Editing a minibinder against a UPF0102 protein

A cysteine on a β-strand, near two phenylalanines, marks the binding site on UPF0102 protein DCL49_03865 from unclassified Candidatus Omnitrophota. All structures and binding effects described here were predicted by computation, and none was measured.

Target sequence: MSRYKIDLGKSSESMAAGYLEKNGYKILECNYKSRFGEIDIIATDKRTMCFVEVKSRSSCGHGLPKEAVDRHKQHKISQSALSYIKERQLMNQSCRFDVLSVLKDTNKQSQFELIKNAFELECNYSY

Starting binder, 93 residues: QSDFNKELKKVAGKPAKIKAGQLDKNEVVLFFSDKNGQFHFVKMSKSKFKKFLKMLKKGKPTKEDLEKLLGKDSKKIEIVLKLVEYIFEAKSQ

Computed backbone of the complex, before any changes:
């Protein structure tokens, strides 16, 4: 059985998961939803748990665009990551946020830019 | 802020982004962000948390000190060692 079944039309998230696996990540969960928001991919990179935001574009003549996750989105992802950690009781854990940009539809050359530690946790952990 | 955060900040100083919260009736979770952009969680009992704070007030604990208090869980000890290094590195500057 292949690591992941590839959907027809190859969503950006499916392509992202494949890229992460090729780069040594172990995928734990995709499309995690909390009451605060969503996390596209949750994975491990060695001993670190990575909460990955996937950003995609379907056209570009200049390579991957520079894209930052805005503060509002950083906050929602942070709250969702804390929710995941509490829900799965994953105490005694090192974590980070990564961003993976995917450029598809460029002459069969999918382009990827992985930014590790893309932003810091943007909420206060209490309770 | 909770009483746990007040006690923690007295020991760790202002520059540290370290927080403590009650996880349940008997347990405290420590959270901190390091200078590399990663964040860490470690769990300990309330009694061990208070002993940990006393240990920090007396000086930088050794790995053996931490293992005696918290057990030999390598993942937990690794995280707590990072926290200790962060606290005492900030104080030395």

Below, names such as C95 always denote target residues, and binder residues are given by position. In the starting model, the binder's third strand formed backbone hydrogen bonds with N92, Q93 and C95, while its phenylalanine at position 39 rested against F51, C95, F97 and L121. Its fourth helix lay beside R47, N92 and Q93. The starting binder served as the first running best.

(1) The first candidate changed F to L at position 41, on the third strand, where the ring had contacted L82, I85 and Y125. The prediction for this edit was that binding went up, and it became the running best. Leucine kept the backbone bonds to N92 and Q93 and lay against I85 and Y127. A smaller, flexible hydrophobic group may have fitted more easily beside the target helix.

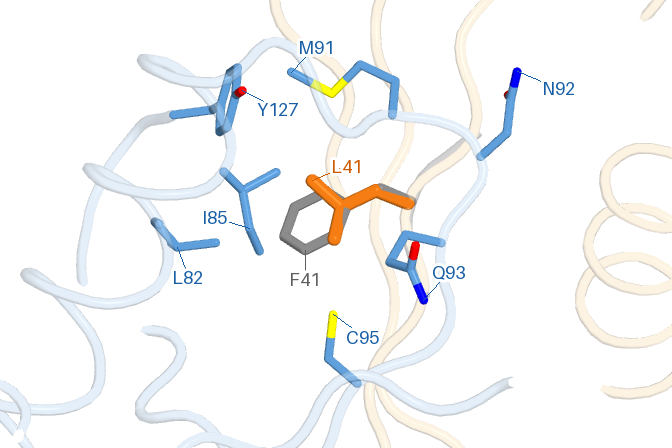
F to L at position 41 near I85, N92 and Q93, with the old side chain gray, the new one orange and target residues blue. Only one of the repeated predictions is pictured each time, with dashes for its possible hydrogen bonds; a bond that most other predictions lack is treated as absent in the text.

(2) Next came K to R at position 75, in the fourth helix. The lysine had touched R47 and N92 and hydrogen-bonded to Q93. With arginine in place, the binder was predicted to match the running best, which was retained. Arginine bonded to the backbone of R47 but brought two positive charges together, effects that may have cancelled.

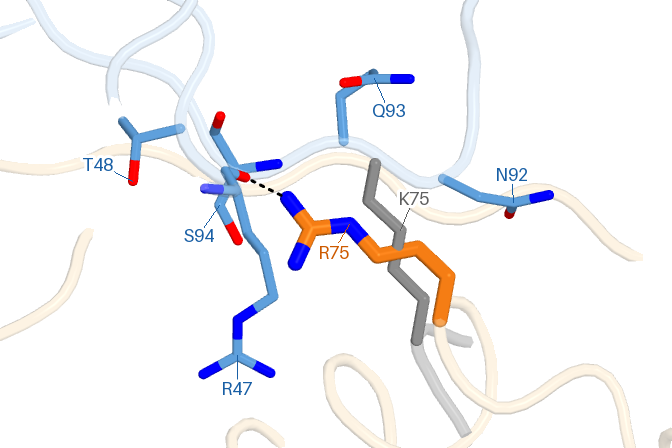
K to R at position 75, beside R47, N92 and Q93.

(3) This candidate combined F to I at position 31, Q to E at position 38 and K to R at position 75. The second-strand phenylalanine had contacted L121 and Y127, the glutamine had skirted R96 and its neighbors, and the lysine had bonded to Q93. The computed change in binding was an increase, and all three edits were carried forward. Isoleucine and glutamate made only marginal contacts, arginine bonded to S94 and the R47 backbone, and the leucine at position 23 reached K86. Since arginine alone had been neutral, the gain probably required another edit, perhaps through relieved crowding or a negative charge near R96.

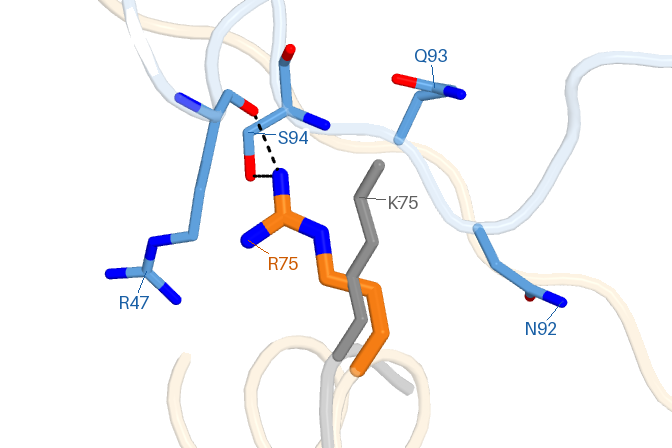
K to R at position 75, with R47, Q93 and S94.

(4) The edits were K to Y at position 17, E to W at position 38 and K to H at position 76. The loop lysine at position 17 had formed a salt bridge with E120, the glutamate had grazed the target, and the helix lysine had touched N92. Predicted affinity decreased relative to the running best, and the candidate was dropped. Tryptophan covered T48, R96 and N117, and histidine stayed on N92, but tyrosine found no lasting partner and position 75 lost its bond to S94. The missing salt bridge was a plausible, unisolated cause.

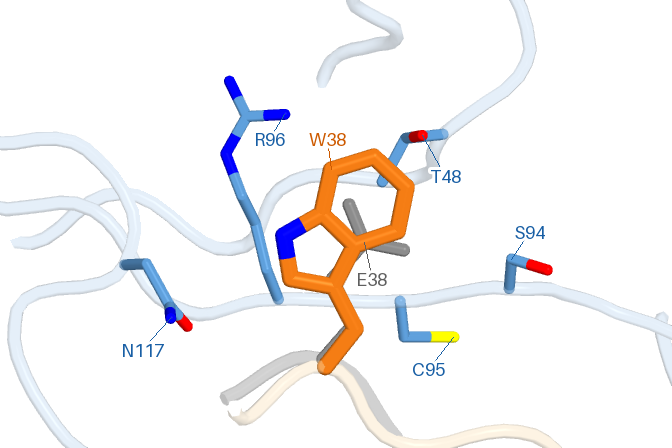
E to W at position 38, near T48, R96 and N117.

(5) The edit K to I at position 43 replaced a third-strand residue that leaned on M91 and bonded to N92 through its backbone. The model indicated a decline from the running best, so lysine stayed. Isoleucine preserved both interactions, leaving the loss unexplained by the contacts.

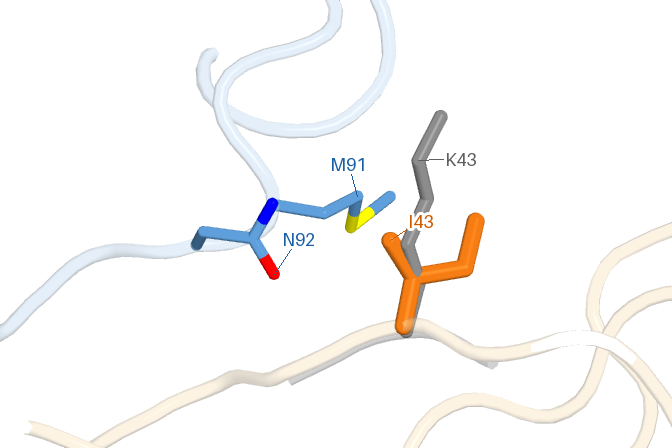
K to I at position 43, beside M91 and N92.

(6) On the second strand, S to V at position 33 replaced a residue that only brushed L121. With valine in place, the modelled binder appeared to match the running best, and the edit was set aside. Valine reached E120, and the loop at position 36 gained a backbone bond to N117, but position 75 lost its bond to S94. These shifts may have balanced out.

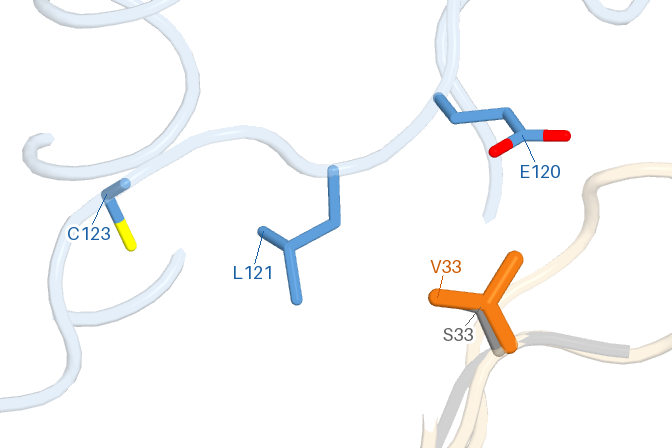
S to V at position 33, near E120 and L121.

(7) This candidate changed V to T at position 42, a third-strand residue in faint contact with N92. The call was that predicted binding stayed flat, and valine remained. Threonine hydrogen-bonded to N92, as did the arginine at position 75, while position 43 lost its backbone bond there. Polar contacts seemed to have been exchanged without net benefit.

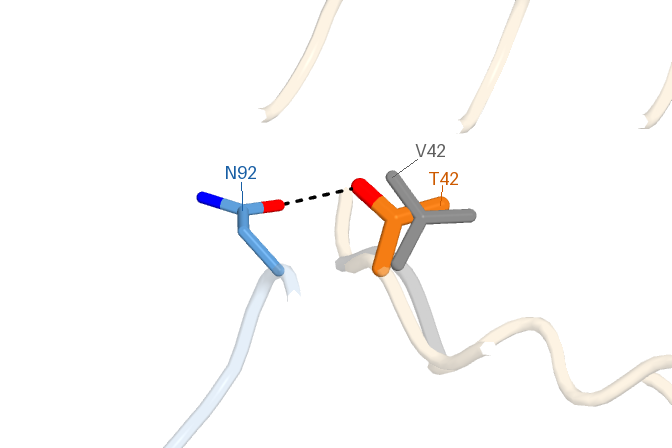
V to T at position 42, next to N92.

(8) The edit K to T at position 76 shortened a helix side chain that had rested on N92. With this edit, the binder was computed to equal the running best, which stood. Threonine hardly reached N92, suggesting that this contact contributed little.

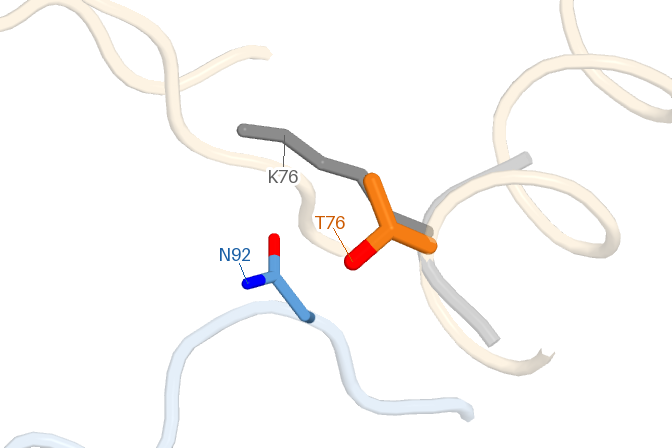
K to T at position 76, near N92.

(9) This candidate carried K to H at position 17, F to V at position 39, L to E at position 41 and K to N at position 43. The original residues had paired with E120, filled the patch around F97, and contacted I85 and M91, respectively. The predicted change in binding was a large decrease, and the edits were discarded. No reliable bound arrangement emerged. Shrinking the aromatic side chain and placing a charge beside I85 could each have disrupted the hydrophobic center, although their effects were not separated.

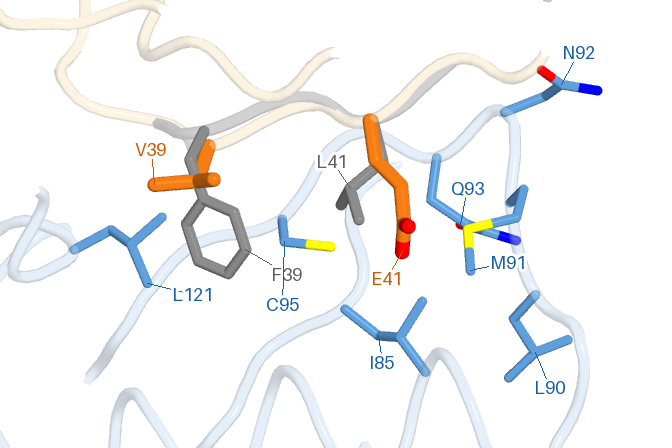
F to V at position 39 and L to E at position 41, laid onto the earlier design's pose near I85, C95 and L121.

(10) The edit I to T at position 31 concerned a side chain at the fringe of L82 and L121. Computed affinity was maintained relative to the running best, and isoleucine was kept. Threonine still skimmed L121, and position 29 picked up M91. Tolerance of a polar group suggested that position 31 supplied little hydrophobic contact at this stage.

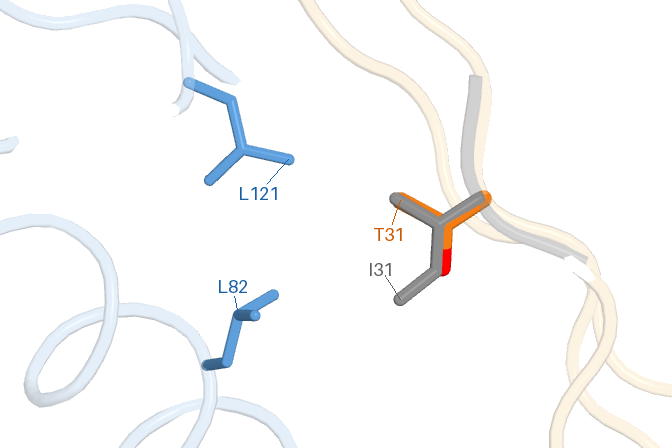
I to T at position 31, near L82 and L121.

(11) Here K to V at position 17 joined S to Y at position 33 and G to L at position 37. The lysine had paired with E120, the serine had brushed L121, and the third-strand glycine had lain loosely beside N117, F119 and E120. The prediction was a decline from the running best, and none was adopted. Tyrosine bonded to the L121 backbone and leucine touched N117 and E120, but valine had no persistent contact. Again, added bulk may have failed to compensate for the lost salt bridge.

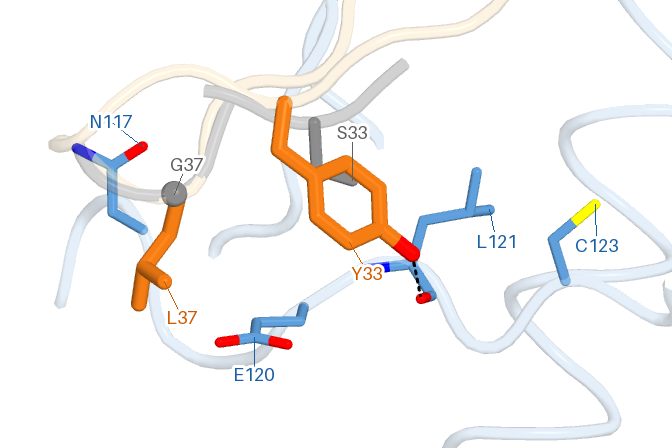
G to L at position 37 and S to Y at position 33, with N117, E120 and L121.

(12) The edits were I to V at position 18, S to V at position 33, G to R at position 37 and F to R at position 88. Positions 18 and 88, in the first strand and fourth helix, had made no regular target contact, and the other two had only bordered the N117 to L121 loop. In the model, this binder appeared to outbind the running best and replaced it. Arginine at position 37 bonded to the backbones of N117 and A118 and lay along N117, F119 and E120. Valine at position 33 contacted E120 and L121, while positions 18 and 88 remained uninvolved. The arginine's reach into this loop was the likeliest explanation, though it was never tested alone.

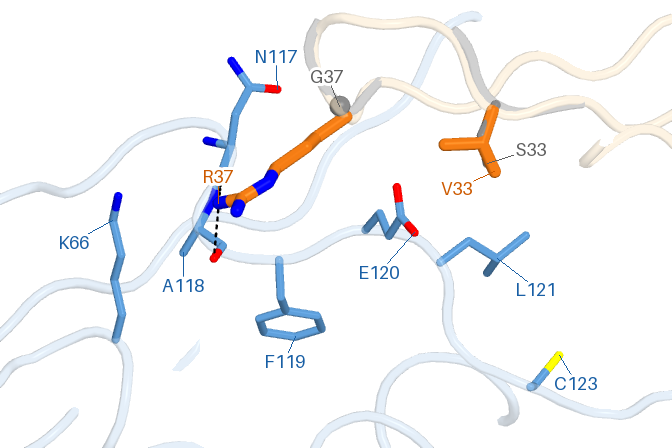
G to R at position 37 and S to V at position 33, against the loop from N117 to L121.

(13) The edit V to I at position 29 enlarged a second-strand residue that had touched Y127. The predicted result was flat binding, so the running best was unchanged. Isoleucine contacted M91 instead, apparently trading one hydrophobic partner for a comparable one.

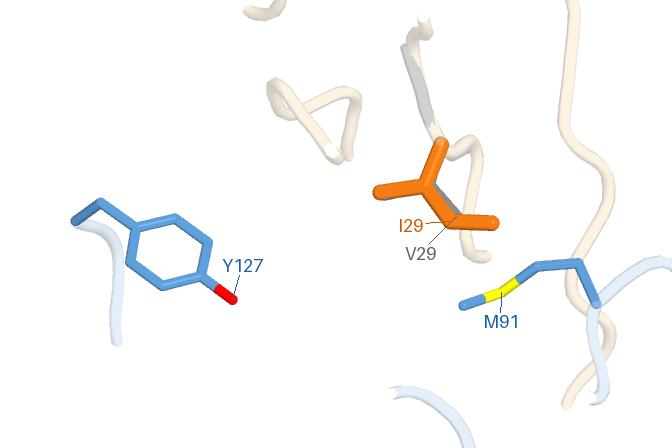
V to I at position 29, with M91 and Y127.

(14) This candidate combined R to K at position 37, L to F at position 41, R to K at position 75 and K to R at position 76. The arginines had bonded to the backbones of N117, A118 and R47, the leucine had contacted I85 and M91, and the lysine had touched N92. With these edits, the binder was predicted to underperform the running best and was rejected. Position 37 lost its hydrogen bonds, position 75 switched to Q93, and position 76 stayed on N92. Phenylalanine touched more residues, but position 39 lost I85. Both the missing bonds and the earlier preference for leucine were consistent with the decline.

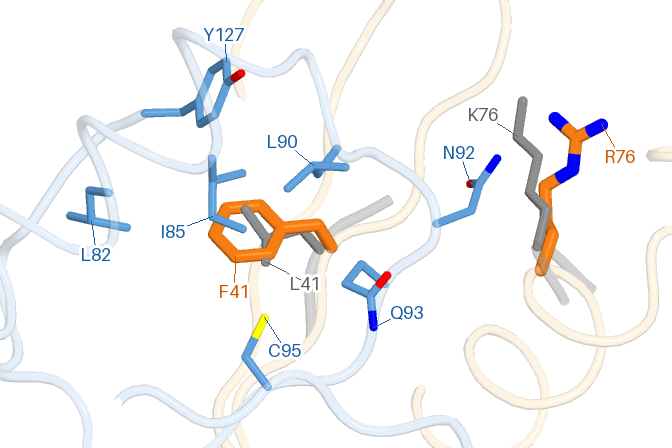
L to F at position 41 and K to R at position 76, with L82, I85 and N92.

(15) The edit I to V at position 79 trimmed a helix residue lying on N92 and Q93. No change in binding was predicted, and isoleucine stayed. Valine retained only Q93, suggesting that the extra reach was dispensable.

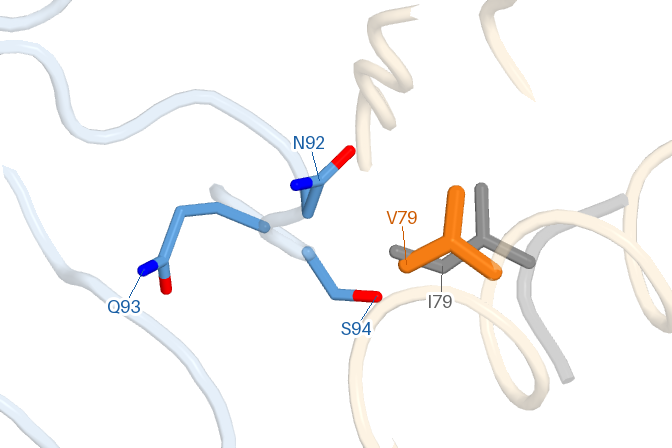
I to V at position 79, beside N92 and Q93.

(16) This candidate carried V to D at position 29, N to S at position 36, V to Q at position 42 and E to K at position 78. Position 29 had contacted Y127, positions 36 and 42 had grazed N117 and N92, and the helix glutamate had formed a salt bridge with R47. Predicted affinity fell sharply relative to the running best, which was retained. The complex could not be modelled with confidence. A charge on a hydrophobic surface and repulsion from R47 were both plausible causes.

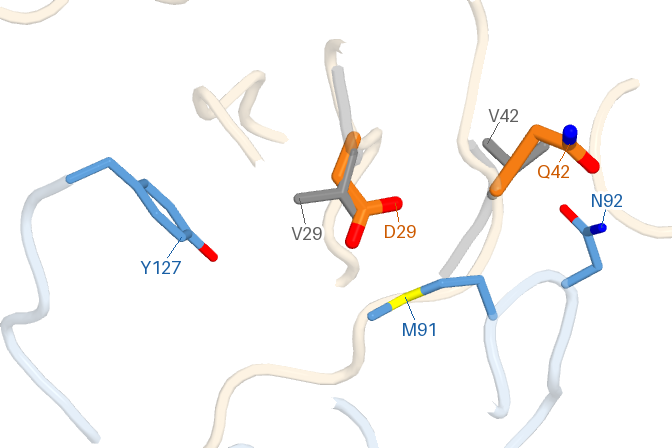
V to D at position 29 and V to Q at position 42, laid onto the earlier design's pose near M91, N92 and Y127.

The overall best was candidate 12, which accumulated the edits of candidates 1, 3 and 12. It was predicted to bind far better than the starting design, with a confidently modelled interface.

Final binder: QSDFNKELKKVAGKPAKVKAGQLDKNEVVLIFVDKNREFHLVKMSKSKFKKFLKMLKKGKPTKEDLEKLLGKDSRKIEIVLKLVEYIREAKSQ

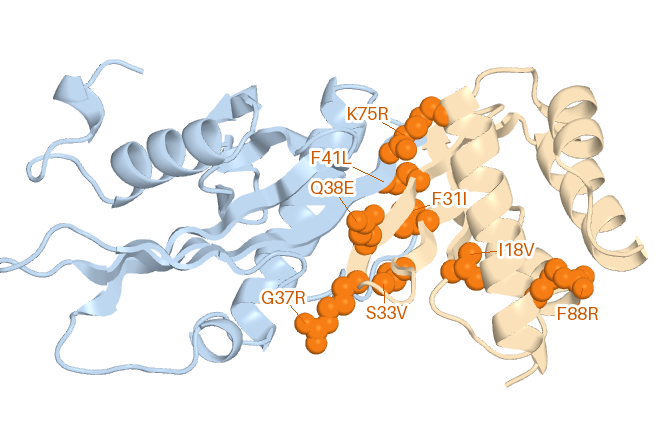
The final complex, with the target pale blue, the binder pale orange and side chains that differ from the start as orange spheres.

The predictions favored a binder strand paired with N92, Q93 and C95, carrying phenylalanine at position 39 against F51 and F97, leucine rather than phenylalanine at position 41, and lysine rather than isoleucine at position 43. Around this center, they favored arginine at position 37 for the loop backbone, lysine at position 17 for E120 and glutamate at position 78 for R47, although the support for these, and for position 39, came from contacts and combined edits. Positions 29, 31, 33, 42, 75, 76 and 79 tolerated modest substitutions. The features to avoid, as inferred from grouped edits, were acidic residues at positions 29 and 41, a small residue at position 39, and loss of either salt bridge.